The target is UPF0235 protein F2940_03195 from an Actinomycetota bacterium.

Target sequence: MNDPHLWWEGTATGMNLFVRVVPGAKKSEIAAITAEYVRIRLHAQAVEGQANAELLRFIAQWCNVRKSAVSLVNGEHARLKKVAIDGLYCPPDTTMF

Starting antibody Fv, numbered sequentially along each chain: VH: EVKLVESGGGLVKPGGSLKLSCTASGITLRFHVLSWVRQIPEKRLEWVASILIDGKIYYPDSVKGRFTISRDNVRNILYLQMSSLRSEDTALYYCARLSNSAYWGQGTLVTVSS VL: DIVMTQAAFSNPVTLGTSASISCRSTKSLPKKPGAYNLYWYLQKPGQSPQLLIYQGSNRASGVPDRFSSSGSGTDFTLRISRVEAEDVGVYYCAQFGTPPGTFGGGTKLEIK

Modelled complex:
Amino acid sequence: MNDPHLWWEGTATGMNLFVRVVPGAKKSEIAAITAEYVRIRLHAQAVEGQANAELLRFIAQWCNVRKSAVSLVNGEHARLKKVAIDGLYCPPDTTMF
Amino acid sequence: EVKLVESGGGLVKPGGSLKLSCTASGITLRFHVLSWVRQIPEKRLEWVASILIDGKIYYPDSVKGRFTISRDNVRNILYLQMSSLRSEDTALYYCARLSNSAYWGQGTLVTVSS
Amino acid sequence: DIVMTQAAFSNPVTLGTSASISCRSTKSLPKKPGAYNLYWYLQKPGQSPQLLIYQGSNRASGVPDRFSSSGSGTDFTLRISRVEAEDVGVYYCAQFGTPPGTFGGGTKLEIK
């Protein structure tokens, strides 16, 4: 039996990601994909606006979409964030194993 | 434009070792599930190894313990270290991203023969 | 292991007509959100395989809508409407939902 994917969901215009961020890293990278969220280390200081800007830039790079397609839906002040991606209807490489 | 280019194939005796490389451009390997797939000439495809985005690794029993997939995220290179090679490992080895927007290299031929 | 079974050859088809290629699995394929974990690849002569269908019925980028996939349980079909000369090759089904990932043996599409 396959578990449901909770770390992303489809929307009418694309998809949402559920992300837990860890700022202050040497480089931005995906650290883990769990059932409930993607953990992303960010090369940004632990300053809310800087971390959020780097998060959106990194997700755009990861998903190969324009930065304007990526936006923060909620969690601006929290480590667990909801990020919308317009025009992409499933995450890269989600269906294997 | 995405390009995957395999190298390192060749002729090797049973029990020998080879290390295959897959050089990638136009795609950042750490963002994707990457796989090795082999094809016995004019016959079926066989999945050989995958490395997931979070680093989790899978092999079929036929190669487990003998083959090791790894990736160098700095150089953007995927590897397959093969050891204890057998005649049934003779195949064309593809580096591939298999899902969504799939990309396959041209393959590198490994021949295991006495 | 989930064994994927295909006939080695399709019936030869006339250009412009429809073809169907069947694939059968030994167990129900695992579902990932919303779809069966079923893939279809085409290998044209002298080329590497290319993806046609992923996650059951989704067409890969650049694949025309005359390719479609259907089925349920353990029986799956790739349908090609209005077959063109460029469709000649070997069609593989595959699953990557349960390790080990497995491919069918391939079905060669031939034109009359």

All structures and binding outcomes here are computational predictions, and none has been measured.

Introduced into the starting design, light P33→V is predicted to be a neutral change for binding. This CDR-L1 proline rests against the target's H5 and W8, while valine keeps only W8. The pose shifts, and the heavy chain loses its packing on the target's I30, A32 and Q61. The contacts do not explain why this costs so little. The starting design remains the template on which mutations are made.

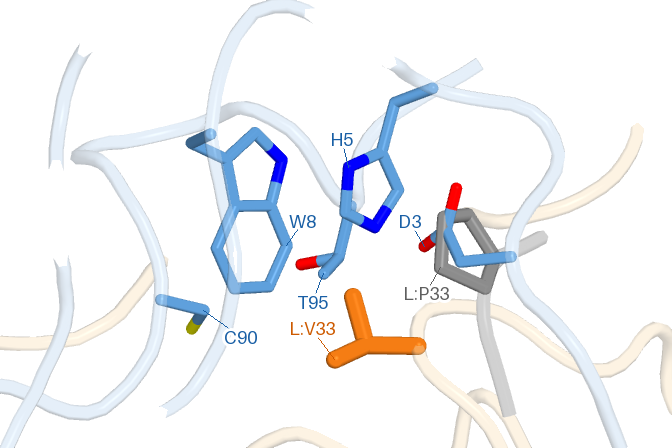
Light P33→V near the target's H5 and W8, with the old side chain gray, the new one orange and target residues blue. Throughout, dashed lines are the polar contacts of just the one model drawn; the discussion ignores those that don't recur across predictions.

In this binder, heavy S50→E is expected to reduce binding. The small CDR-H2 serine lies against F97, the target's last residue. The variant cannot be placed reliably on the target, so any explanation is an inference, but a longer, charged side chain may fit poorly beside that aromatic ring.

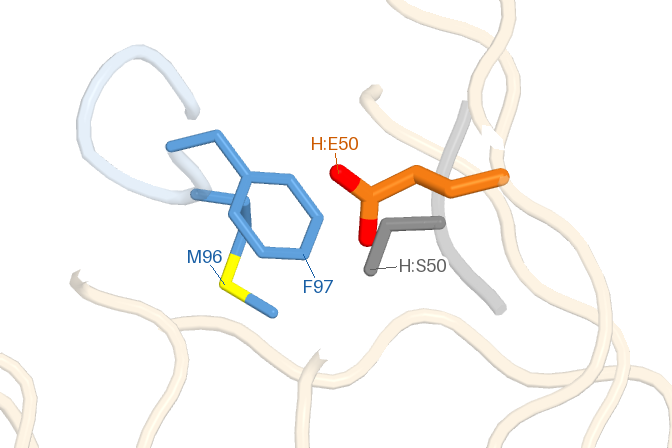
Heavy S50→E beside the target's M96 and F97.

The light Y39→I variant's predicted affinity probably stays level with the template's. The CDR-L1 tyrosine hydrogen-bonds to the target's T95, which an isoleucine side chain cannot do. That bond may be dispensable, although the variant's pose is too uncertain to say. The tyrosine stays.

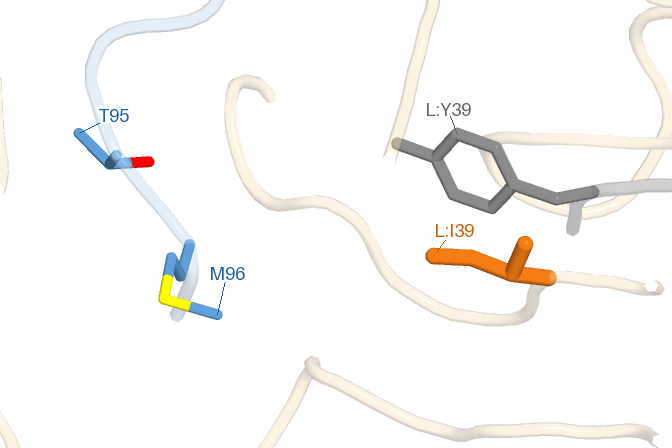
Light Y39→I beside the target's T95 and M96.

It seems that heavy S35→G + light G101→N, when placed in the template, is unfavorable to predicted binding. The CDR-H1 serine only grazes the target's M96, as the CDR-L3 glycine does its F97. Adding a glycine can loosen a backbone and replacing one can strain it, but no dependable pose emerges and neither mutation can be singled out.

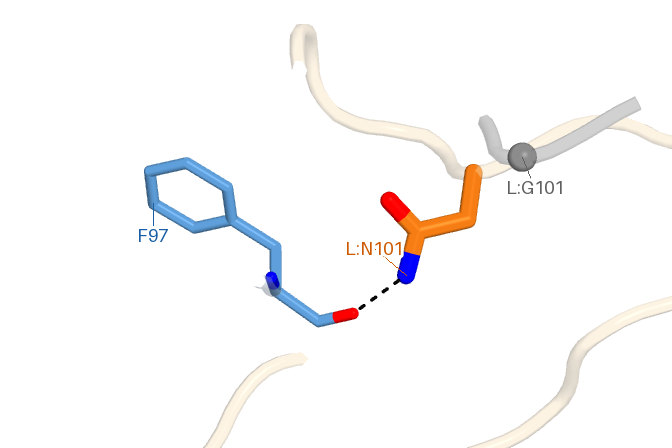
Light G101→N beside the target's F97.

Introduced together, heavy S50→R + heavy I53→A are a predicted setback for binding. In CDR-H2, the serine meets the target's F97 and the isoleucine leans on I30, in a target strand. The new arrangement is unresolved. Arginine, like glutamate before it, may be too long and polar for position 50, though alanine's shorter reach could also contribute.

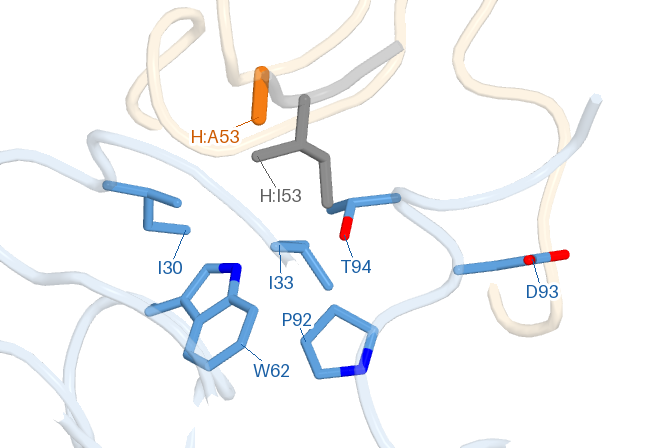
Heavy I53→A among the target's I30, I33 and W62.

In this binder, light F96→Y reduces computed binding. The CDR-L3 phenylalanine nestles against the target's M96 and F97 and shares a backbone hydrogen bond with the latter. Tyrosine adds only a hydroxyl, yet the model no longer settles on a pose. The site may have neither room nor a partner for that polar group.

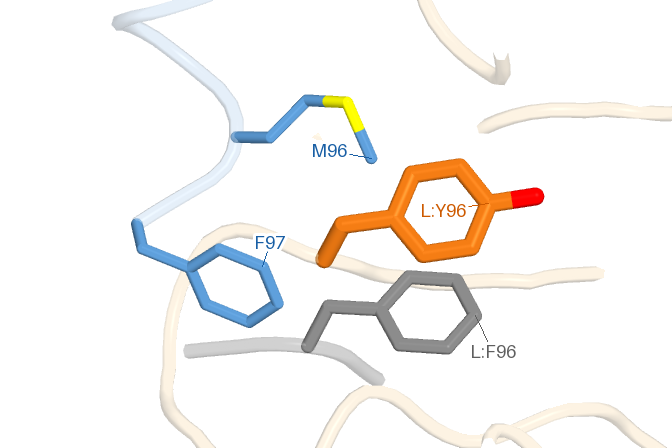
Light F96→Y beside the target's M96 and F97.

The heavy Y58→D variant's predicted affinity probably sinks below the template's. This CDR-H2 tyrosine is another of the residues surrounding the target's F97. The variant's contacts are uncertain, but trading a broad ring for a short carboxylate plausibly removes nonpolar cover from that phenylalanine.

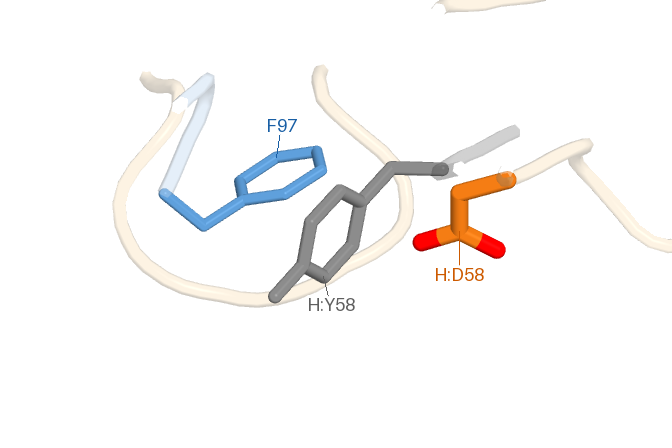
Heavy Y58→D beside the target's F97.

It seems that heavy H32→I, when placed in the template, is favorable to predicted binding. The CDR-H1 histidine hydrogen-bonds to the target's D93, whereas isoleucine only brushes it. In CDR-H3, heavy S99 gains a hydrogen bond to D93 and heavy N100 loses one to its backbone. The histidine's bond is evidently replaceable, and the benefit may come from this rearrangement around the aspartate. This variant becomes the template.

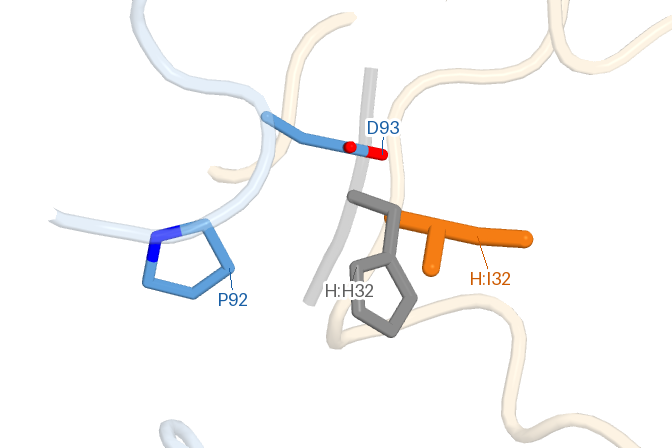
Heavy H32→I beside the target's P92 and D93.

Introduced into the new template, heavy Y58→D + light G97→I is a large predicted setback for binding. The tyrosine's ring is again taken from the target's F97, while a branched side chain replaces a CDR-L3 glycine that skims the same residue. No trustworthy pose results. Y58→D was already harmful alone in the earlier template, so it probably accounts for part of the loss.

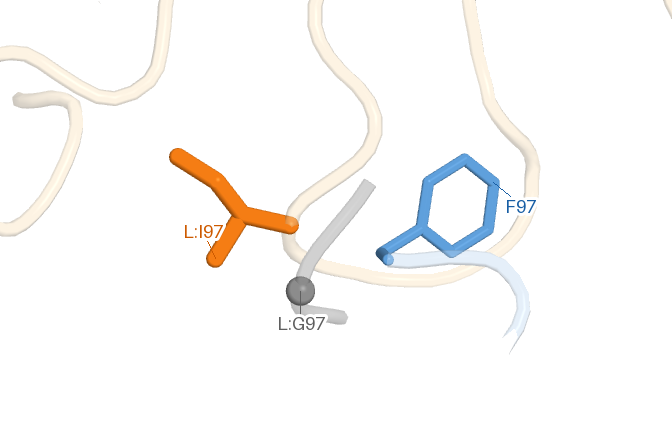
Light G97→I beside the target's F97.

In this binder, heavy N100→D + light G34→Y is expected to boost binding. The CDR-H3 asparagine has only a glancing contact with the target's D93, and aspartate puts a like charge close to it, which would normally repel. Heavy S99 also loses its bond to D93. Neither glycine nor tyrosine at light 34, in CDR-L1, holds a steady contact with the target. The contacts therefore leave the gain unexplained, and neither mutation can take the credit alone. Both enter the template.

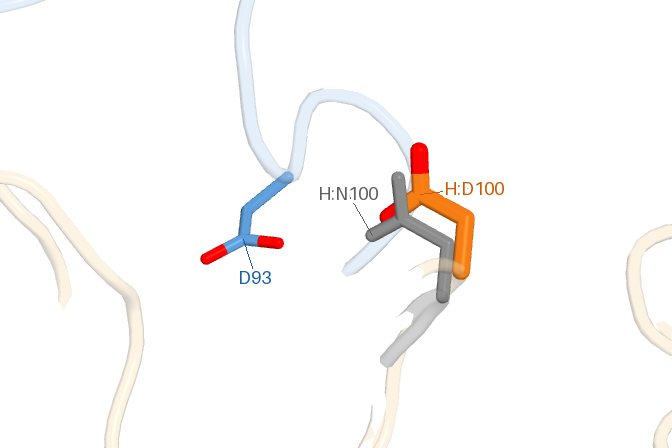
Heavy N100→D beside the target's D93.

The heavy I53→E + light F96→L variant's predicted affinity probably sinks far below the template's. Glutamate brings charge to the nonpolar contact with the target's I30, and leucine removes the ring that lies on the target's M96 and F97. Either could be costly, and the complex is too uncertain to separate them. Alongside the tyrosine result, this is consistent with light 96 needing phenylalanine's particular shape.

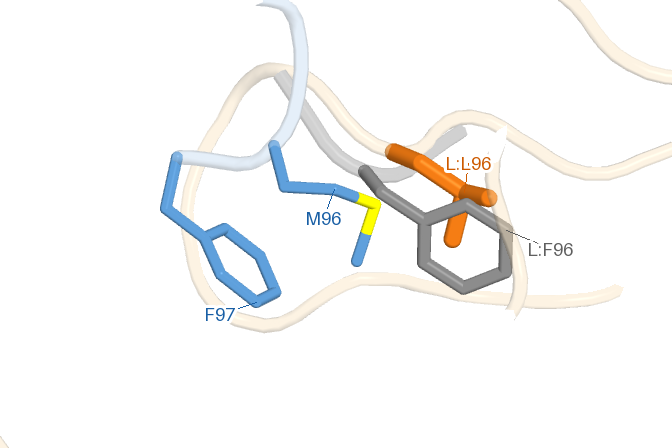
Light F96→L beside the target's M96 and F97, with the variant laid onto the earlier design's pose.

It seems that heavy L52→V + heavy L98→K, when placed in the template, is strongly unfavorable to predicted binding. At position 52 in CDR-H2, light contact with the target's M96 and F97 moves to T94 and M96. The CDR-H3 lysine keeps leucine's packing on M96 and adds a salt bridge to the target's D93. However, the pose shifts. Heavy V33 and W47 pick up new packing, but V33 loses its backbone hydrogen bond to D93, heavy S50 leaves the target's F97, and heavy D54 leaves its A32. Whichever mutation drives the shift, the new salt bridge apparently cannot make up for the disturbed fit.

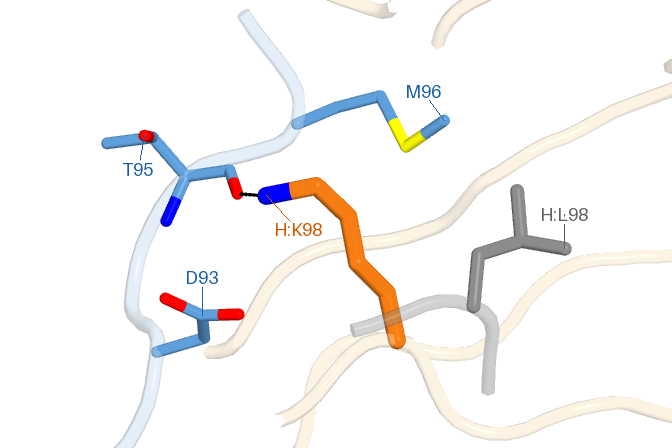
Heavy L98→K among the target's D93, T95 and M96.

Introduced into this binder, light G97→L is predicted to be a neutral change for binding. Glycine lightly touches the target's T95 and F97, and leucine just reaches F97. The position thus seems to accept bulk without profiting from it. This casts more suspicion on heavy Y58→D in the earlier pair, although branching next to the backbone could make isoleucine behave differently. The template keeps its glycine.

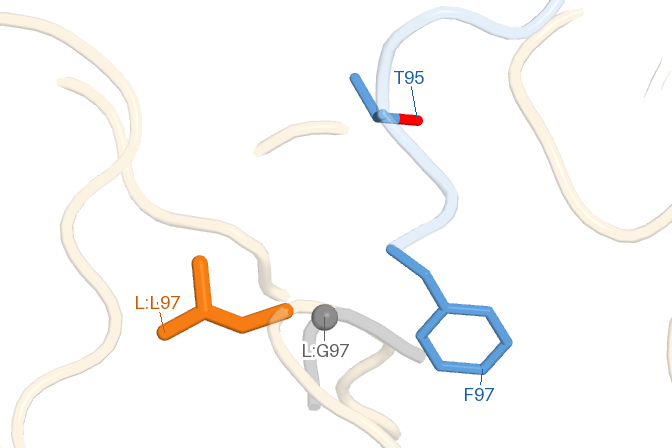
Light G97→L beside the target's T95 and F97.

In this binder, light P99→V reduces computed binding. Both residues sit against the target's F97 from CDR-L3, but with valine, heavy S50 loses its contact with that residue, while heavy S99 regains its bond to the target's D93. Proline's rigidity may help shape the pocket that the two chains form around F97.

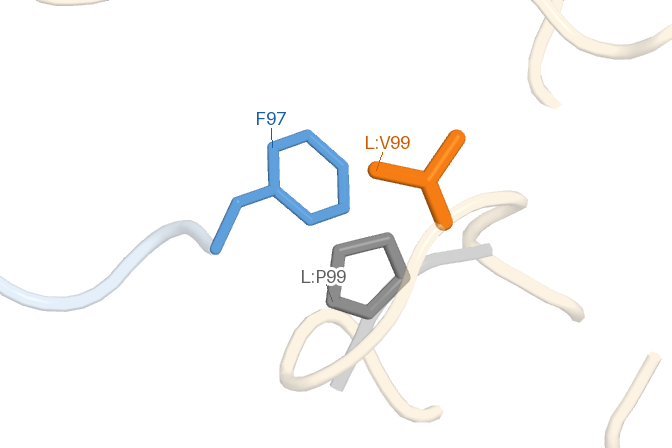
Light P99→V beside the target's F97.

The heavy I53→V variant's predicted affinity probably rises above the template's. Valine is one carbon smaller and still packs on the target's I30. Heavy S99 bonds to the target's D93, light P33 reaches its C90 and light Y34 settles on its W8, while heavy R30 gives up a hydrogen bond to its Q61. A slightly smaller branched side chain may let the whole Fv seat better while preserving the nonpolar contact. This mutation is kept.

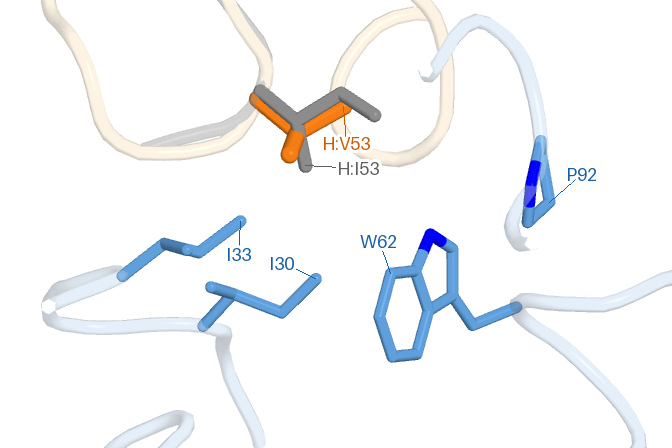
Heavy I53→V among the target's I30, I33 and W62.

The best design combines heavy H32→I + heavy I53→V + heavy N100→D + light G34→Y. It is predicted to bind far better than the starting design, with moderate confidence in the modelled interface.

Final design: VH: EVKLVESGGGLVKPGGSLKLSCTASGITLRFIVLSWVRQIPEKRLEWVASILVDGKIYYPDSVKGRFTISRDNVRNILYLQMSSLRSEDTALYYCARLSDSAYWGQGTLVTVSS VL: DIVMTQAAFSNPVTLGTSASISCRSTKSLPKKPYAYNLYWYLQKPGQSPQLLIYQGSNRASGVPDRFSSSGSGTDFTLRISRVEAEDVGVYYCAQFGTPPGTFGGGTKLEIK

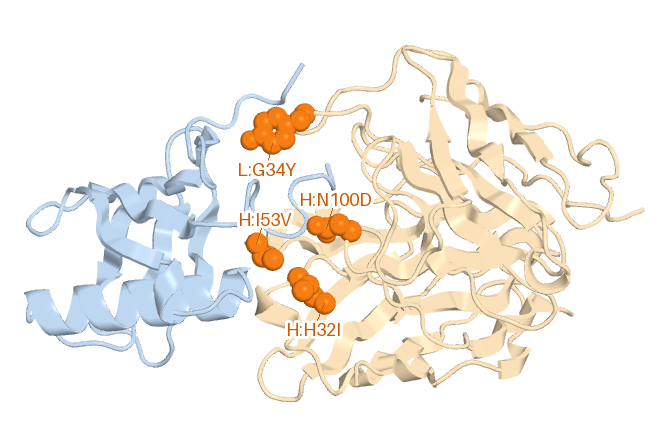
The final complex, with the target pale blue, the binder pale orange and side chains that differ from the start as orange spheres.

The predictions favor a binder that encloses the target's C-terminal loop, from D93 to F97. Heavy W47, S50 and Y58 and light F96 and P99 surround F97, while heavy V33 and L98 and light F96 cover M96. The favored choices are a small residue at heavy 50, an aromatic ring at heavy 58, phenylalanine at light 96 and proline at light 99. The target's D93 takes a salt bridge from heavy R97 and hydrogen bonds from heavy S99 and the backbone of heavy V33, so heavy 32 can be nonpolar, with isoleucine preferred to histidine.

Around this core, heavy F31 rests on the target's helix at F58, Q61 and W62, and a compact hydrophobic residue at heavy 53 suits the target's I30. Light P33 and Y34 cover the target's W8, though the tyrosine's benefit was never separated from that of heavy D100. Light 33, 39 and 97 each tolerate a substitution without gain. The predictions argue against charged replacements around F97, changes to the light F96 ring, and chasing an extra salt bridge at the expense of the overall fit.